# Nanobody variants against a halobacterial output domain

The site on this halobacterial output domain-containing protein posed a mixed chemical problem. A helical stretch lay beside a β-strand, with nonpolar side chains interspersed among polar and acidic ones. A binder had to cover the nonpolar surface without burying polar groups that lacked partners.

Target sequence: MSDSSEDGPTYHYTFDPSLQDPVYDVVETIADLEGVEVDELPSVHETVDGMVDNVFSNPPAPEAQVEVSFTYAGYRIRLHQDGNATFIKVA

Starting nanobody: EVQLVESGGGLVQPGRSLTLSCAASGFAVSEWIIGWYRQAPGKQRELVAAIIDEVTAYADSVKGRFTISRDNAKNSIYLQMNSLRPEDTALYYCAAAEGGRIQIIYWGQGTQVTVSS

In silico complex, binder last:
Amino acid sequence: MSDSSEDGPTYHYTFDPSLQDPVYDVVETIADLEGVEVDELPSVHETVDGMVDNVFSNPPAPEAQVEVSFTYAGYRIRLHQDGNATFIKVA
Amino acid sequence: EVQLVESGGGLVQPGRSLTLSCAASGFAVSEWIIGWYRQAPGKQRELVAAIIDEVTAYADSVKGRFTISRDNAKNSIYLQMNSLRPEDTALYYCAAAEGGRIQIIYWGQGTQVTVSS
């Protein structure tokens, strides 16, 4: 049997960036997926916070939507300016 | 003194590839958010791609066609642009911000990319 994938399941969410910081939504989502409290997860690296702030708070033209990709807490995360997010379990 | 020097722009035919380079001095590219913006005539400046650590950002319009990369030894970043389209025609700027903060953004002078028959 050939191993064609190293990644675990993929989860899709839609966040509302106008309600709260999407980095907070990411942490809460992973806590729920892993069945732990948020304070049991590692701190989000300040570079992730900085990238999201930079991209989400100064959008250029409406058609210039941006996606931020990073790894956190065993997940590969893609976070889009429209609020759509993808979590792929990798560890 | 922070400096960013872009190179690699030019005139290319649609469907071809081009690589942009940005040489940085005055800071380590490994420690700052650094990337590429572009501005076409009559349009707002837009983010193309940015990188810090393992965190990347791409505009939807270039995702899958453009790739940002970093060479810490040369203190440089690159933008590999594949499958170029006329809509990619713009002045491309290297830009950097310390520690992921937006308070101060440093800009290069830009390199022109023109995609035309």

All structures and outcomes were computed rather than measured, with each change judged by how a structure predictor scored the interface. Numbering is sequential along each chain and follows no antibody scheme. The parent in each round was the best design up to that point.

## Round 1: T56→N and A59→H

With T56→N and A59→H in the binder's CDR2, the modelled interface deteriorated sharply. T56 had formed a backbone hydrogen bond with target S69, and A59 had grazed target Q65 and V66. The variant could not be placed reliably. Histidine may have crowded the target strand, but neither change was tested alone.

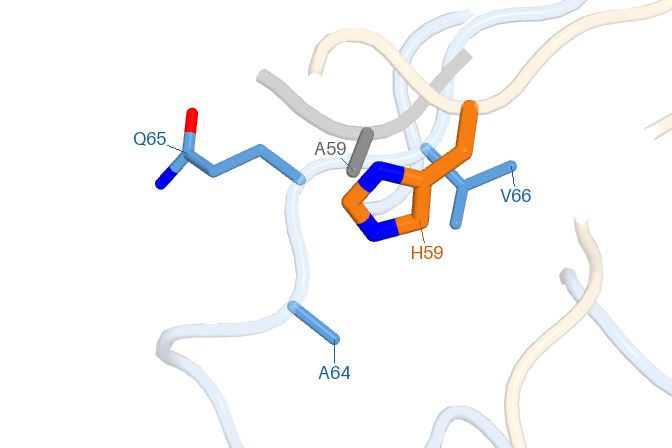
A59→H near target A64, Q65 and V66, with the old side chain gray, the new one orange and target residues blue. Dashes in these pictures mark polar contacts in a single prediction; the text goes by what most predictions agree on, which may be fewer bonds.

## Round 2: V55→I and T56→E

The CDR2 pair V55→I and T56→E came out behind in the prediction. Binder V55 had nestled against target V48, M51 and F70, beside the backbone bond made by T56. No dependable pose emerged, so crowding by isoleucine and repulsion between glutamate and the acidic target both remained conjectures.

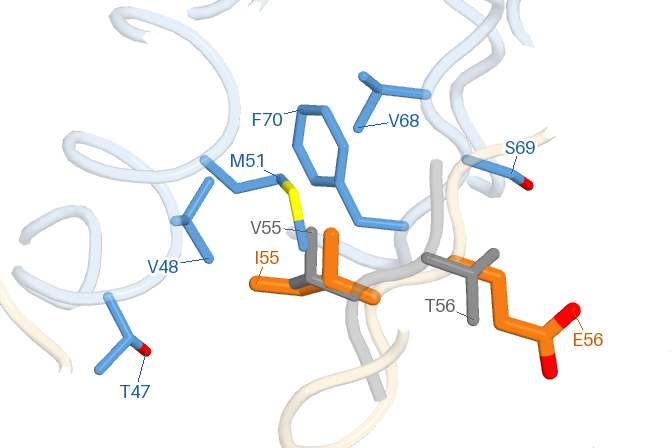
V55→I and T56→E beside target V48, M51, S69 and F70.

## Round 3: A50→F

A50→F, in CDR2, was far inferior by the score. The alanine methyl had rested on target M51, and with phenylalanine the model found no convincing arrangement. The space was probably too small for a ring.

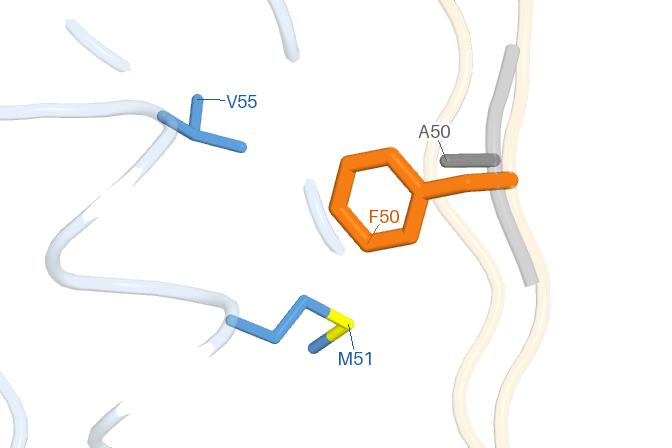
A50→F with target M51 and V55.

## Round 4: A50→Y

A50→Y also fell far behind the parent. Replacing alanine's compact contact with target M51 again left the complex uncertain. The similar results with and without a hydroxyl pointed to bulk as the problem.

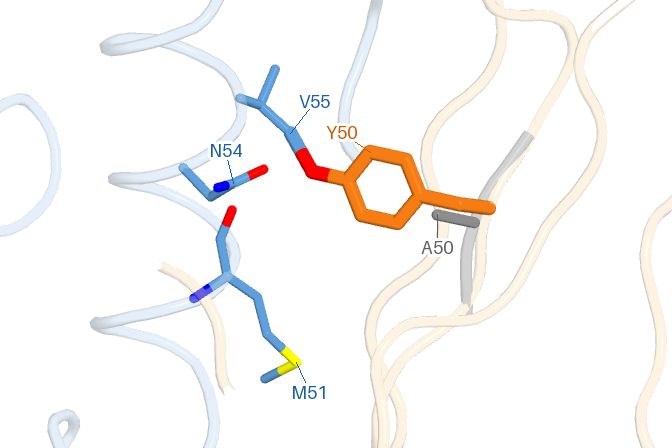
A50→Y with target M51, N54 and V55.

## Round 5: I51→H and E54→K

The modelled interface deteriorated greatly with I51→H and E54→K in CDR2. I51 had only brushed target M51, and E54 had skimmed target S69, F70 and T71. Such light contacts did not explain why the variant lacked a reliable pose.

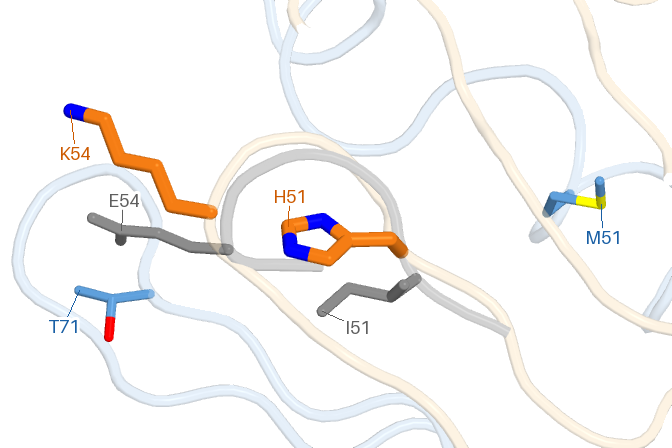
I51→H and E54→K near target M51 and T71.

## Round 6: I52→N and V55→P

Together, I52→N and V55→P were far inferior by the score. In the parent's CDR2, I52 had leaned on target T47 while binder V55 covered target V48, M51 and F70. The variant's placement was uncertain. Asparagine may have sacrificed nonpolar packing, and proline may have distorted the backbone.

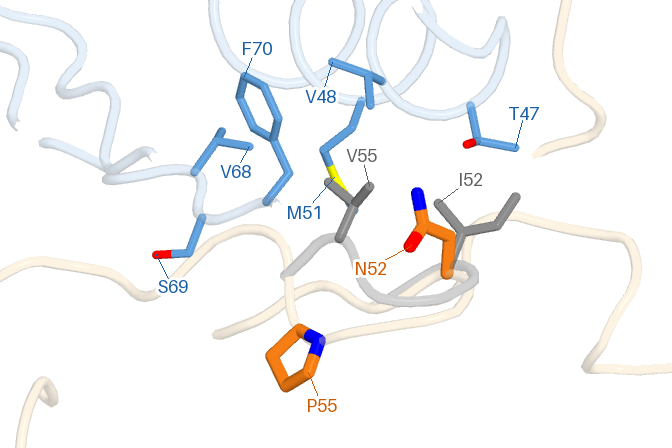
I52→N and V55→P laid onto the parent's pose, near target T47, V48, M51 and F70.

## Round 7: I102→R and Q103→T

I102→R and Q103→T in CDR3 improved the modelled interface greatly, and the variant became the parent. I102 had lain against target N54, whereas R102 had no persistent partner. T103 hydrogen-bonded to N54 where Q103 had made no steady contact, and binder A57 gained packing against target V55. A polar partner plausibly suited the N54 amide, although the credit could not be divided between the changes.

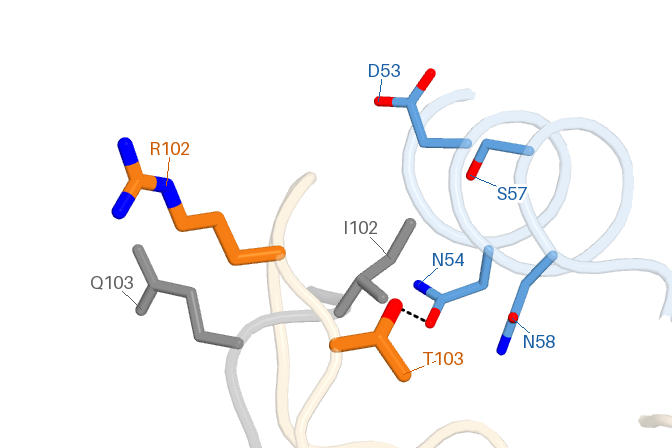
I102→R and Q103→T beside target D53, N54, S57 and N58.

## Round 8: V55→H and R101→H

V55→H in CDR2 with R101→H in CDR3 came out far behind. Binder V55 had occupied the nonpolar patch around target M51, and R101 had formed a salt bridge with target D53. No trustworthy pose remained. Either a polar ring in that patch or the lost charge could have been responsible.

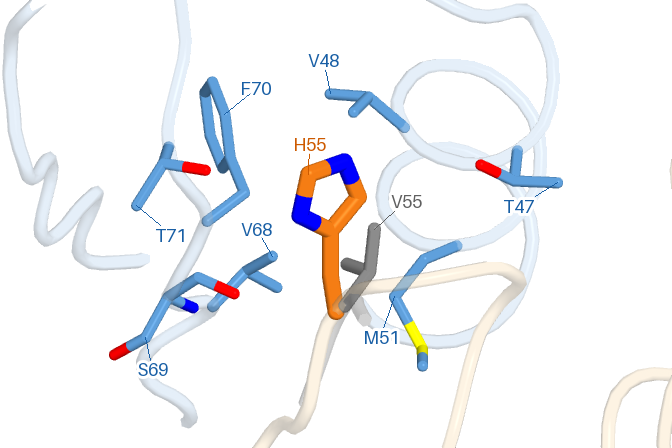
V55→H laid onto the parent's pose, near target V48, M51 and F70.

## Round 9: G99→V and T103→Q

The CDR3 changes G99→V and T103→Q were superior by the score, and both were carried forward. G99 had only grazed target N54, while V99 packed against target E46. The restored Q103 gave up threonine's hydrogen bond to N54, and binder R101 lost its salt bridge to target D53. The added packing, or a less flexible loop, may have outweighed those losses.

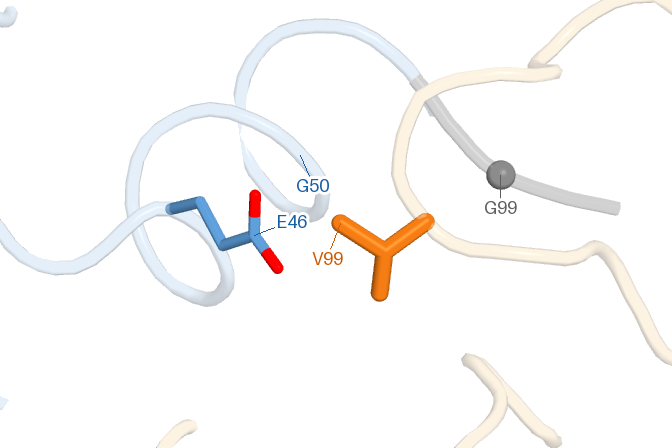
G99→V with target E46 and G50.

## Round 10: I33→D and V99→D

With I33→D in CDR1 and V99→D in CDR3, the modelled interface deteriorated severely. I33 had covered target G50, M51 and N54, and V99 had met target E46. The model could not settle on a complex, plausibly because one carboxylate faced nonpolar surface and the other faced a like charge.

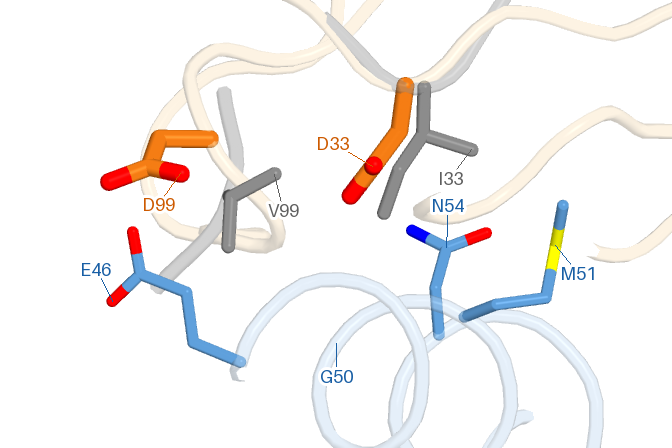
I33→D and V99→D laid onto the parent's pose, near target E46, G50, M51 and N54.

## Round 11: I52→L

I52→L in CDR2 was inferior by the score. Leucine kept the contact with target T47, but packing was lost between binder I33 and target G50, binder A57 and target M51, and binder V99 and target E46. Moving the side-chain branch apparently altered how the wider surface seated.

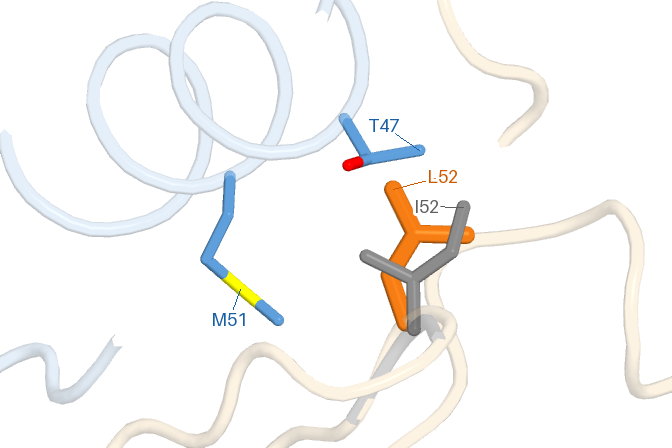
I52→L with target T47 and M51.

## Round 12: I104→M

I104→M in CDR3 came out ahead in the prediction and was kept. Isoleucine had made no lasting contact, and methionine only brushed target N54 and N58. However, binder R101 and Q103 both gained backbone hydrogen bonds to N54. The benefit was probably indirect, with the unbranched side chain letting the loop settle against the helix.

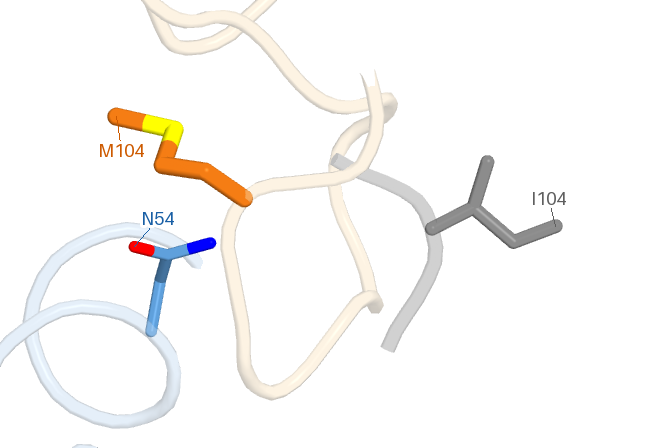
I104→M near target N54, with the old binder laid onto the new pose.

## Round 13: Q103→E and I105→Q

Q103→E and I105→Q in CDR3 finished about level with the parent, which was retained. The backbone bond from Q103 to target N54 gave way to glancing contacts with N54 and N58. Neither residue at binder position 105 engaged the target steadily. That particular hydrogen bond seemed dispensable here.

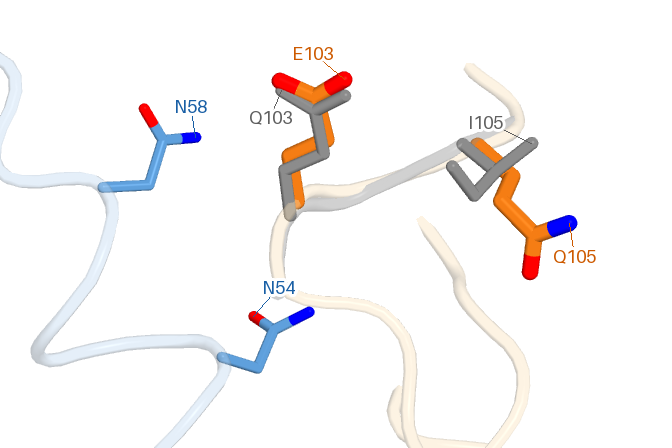
Q103→E and I105→Q with target N54 and N58.

## Round 14: A50→V and I51→D

By the score, A50→V with I51→D in CDR2 was far inferior. V50 kept alanine's contact with target M51 and also reached target V55, while D51, like isoleucine, hardly met M51. Binder I33 and A57 lost their packing on M51, and binder D53 left target T47. Valine may have wedged the surfaces apart, or aspartate may have unsettled CDR2.

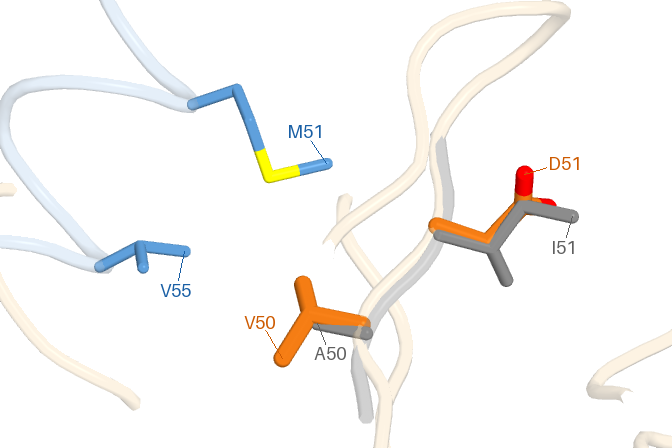
A50→V and I51→D with target M51 and V55.

## Round 15: I33→F and V99→T

I33→F in CDR1 and V99→T in CDR3 put the design far behind. F33 still met target M51 and N54 but no longer G50, and T99 lost valine's contact with target E46. Binder A57 parted from target V55, and the CDR3 backbone bonds to N54 disappeared. The larger ring may have displaced its neighbours, though its effect was not isolated.

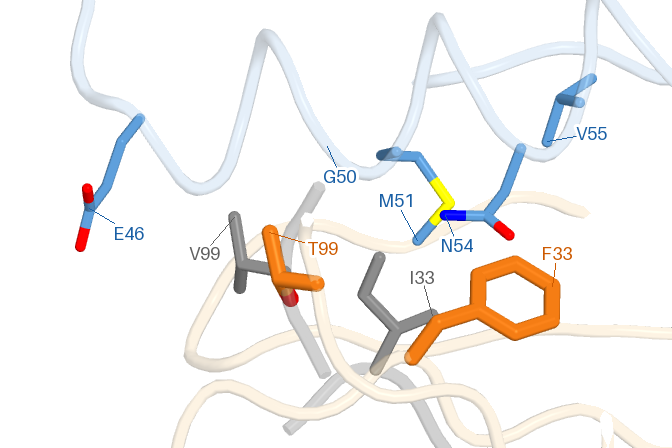
I33→F and V99→T near target E46, G50, M51 and N54.

## Round 16: A57→N and A97→N

The modelled interface deteriorated steeply after A57→N in CDR2 and A97→N in CDR3. A57 had fitted among target M51, V55 and V68, while A97 had scarcely reached target N54. The variant had no credible pose. A larger, polar amide probably suited the nonpolar surroundings of A57 poorly.

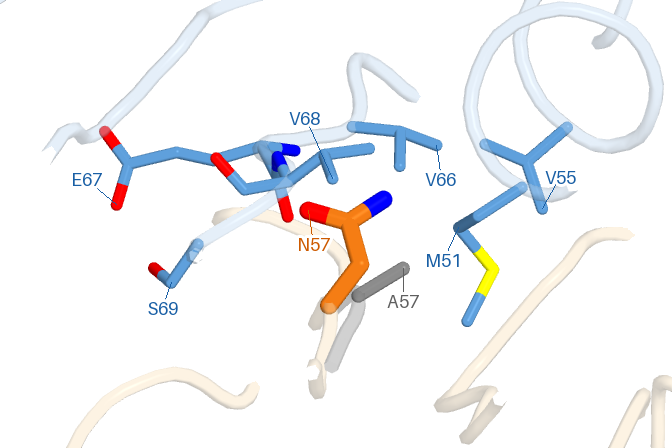
A57→N laid onto the parent's pose, near target M51, V55 and V68.

## Round 17: I33→N and R102→S

I33→N in CDR1 with R102→S in CDR3 was far inferior by the score. I33 had covered target G50, M51 and N54, and in this parent R102 packed against target S57 and hydrogen-bonded to it. The new complex was poorly defined. Losing nonpolar cover over the helix was a plausible cause, though serine may have contributed.

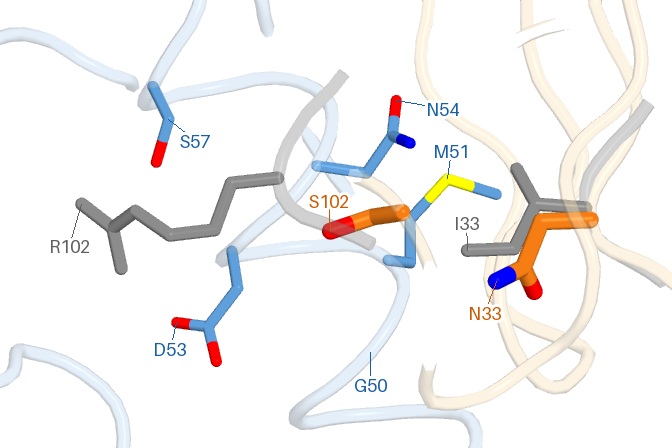
I33→N and R102→S laid onto the parent's pose, near target G50, M51, N54 and S57.

## Round 18: Y58→W

Y58→W in CDR2 left the score essentially unchanged and was not adopted. Tryptophan preserved the backbone hydrogen bond with target E67, although binder A57 lost contact with target V68. A position acting through its main chain could reasonably accept either ring.

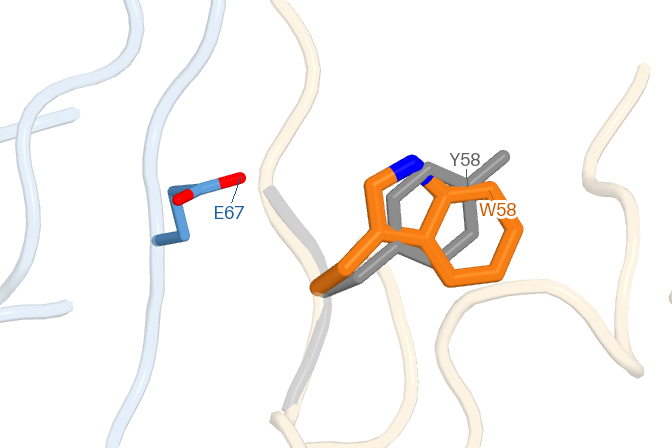
Y58→W beside target E67.

## Round 19: I52→L and R102→S

I52→L in CDR2 and R102→S in CDR3 came out behind the parent. L52 kept target T47 but lost M51, and binder I33 again lost target G50. S102 made a backbone hydrogen bond to target S57 without arginine's packing. Since leucine alone had been inferior, serine's share was unclear.

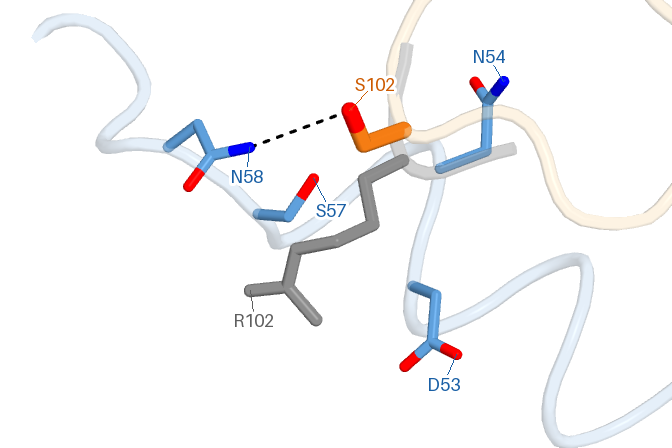
R102→S with target D53, N54, S57 and N58.

## The resulting design

The best design came from round 12 and was far superior to the start by the score. It carried G99→V, I102→R and I104→M, and its interface was predicted with confidence.

Final sequence: EVQLVESGGGLVQPGRSLTLSCAASGFAVSEWIIGWYRQAPGKQRELVAAIIDEVTAYADSVKGRFTISRDNAKNSIYLQMNSLRPEDTALYYCAAAEVGRRQMIYWGQGTQVTVSS

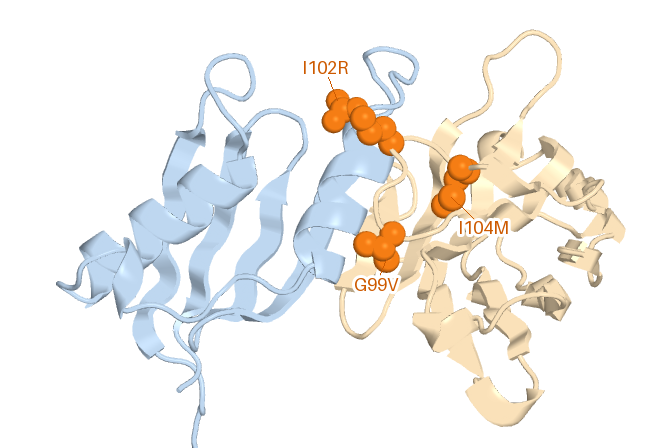
The whole final complex, with the target pale blue, the binder pale orange and side chains that differ from the start as orange spheres.

## What this target wants from a binder

The predictions favored closely fitted nonpolar side chains around target M51: small alanines at binder positions 50 and 57, and β-branched I33, I52 and V55. Alongside them, binder T56, Y58 and D60 paired backbone to backbone with target S69, E67 and Q65, and binder K63 formed a salt bridge with E67.

In CDR3, the predictions favored valine at 99 against target E46, arginine at 102 beside target S57, and methionine at 104, which accompanied backbone hydrogen bonds to target N54. Binder positions 58, 103 and 105 tolerated the alternatives tried.

The clearest things to avoid were aromatic rings at binder position 50 and leucine at 52, each tested alone. Polar or charged replacements at 33, 51, 55 and 57 were also disfavored in the predictions, though that evidence came only from paired changes.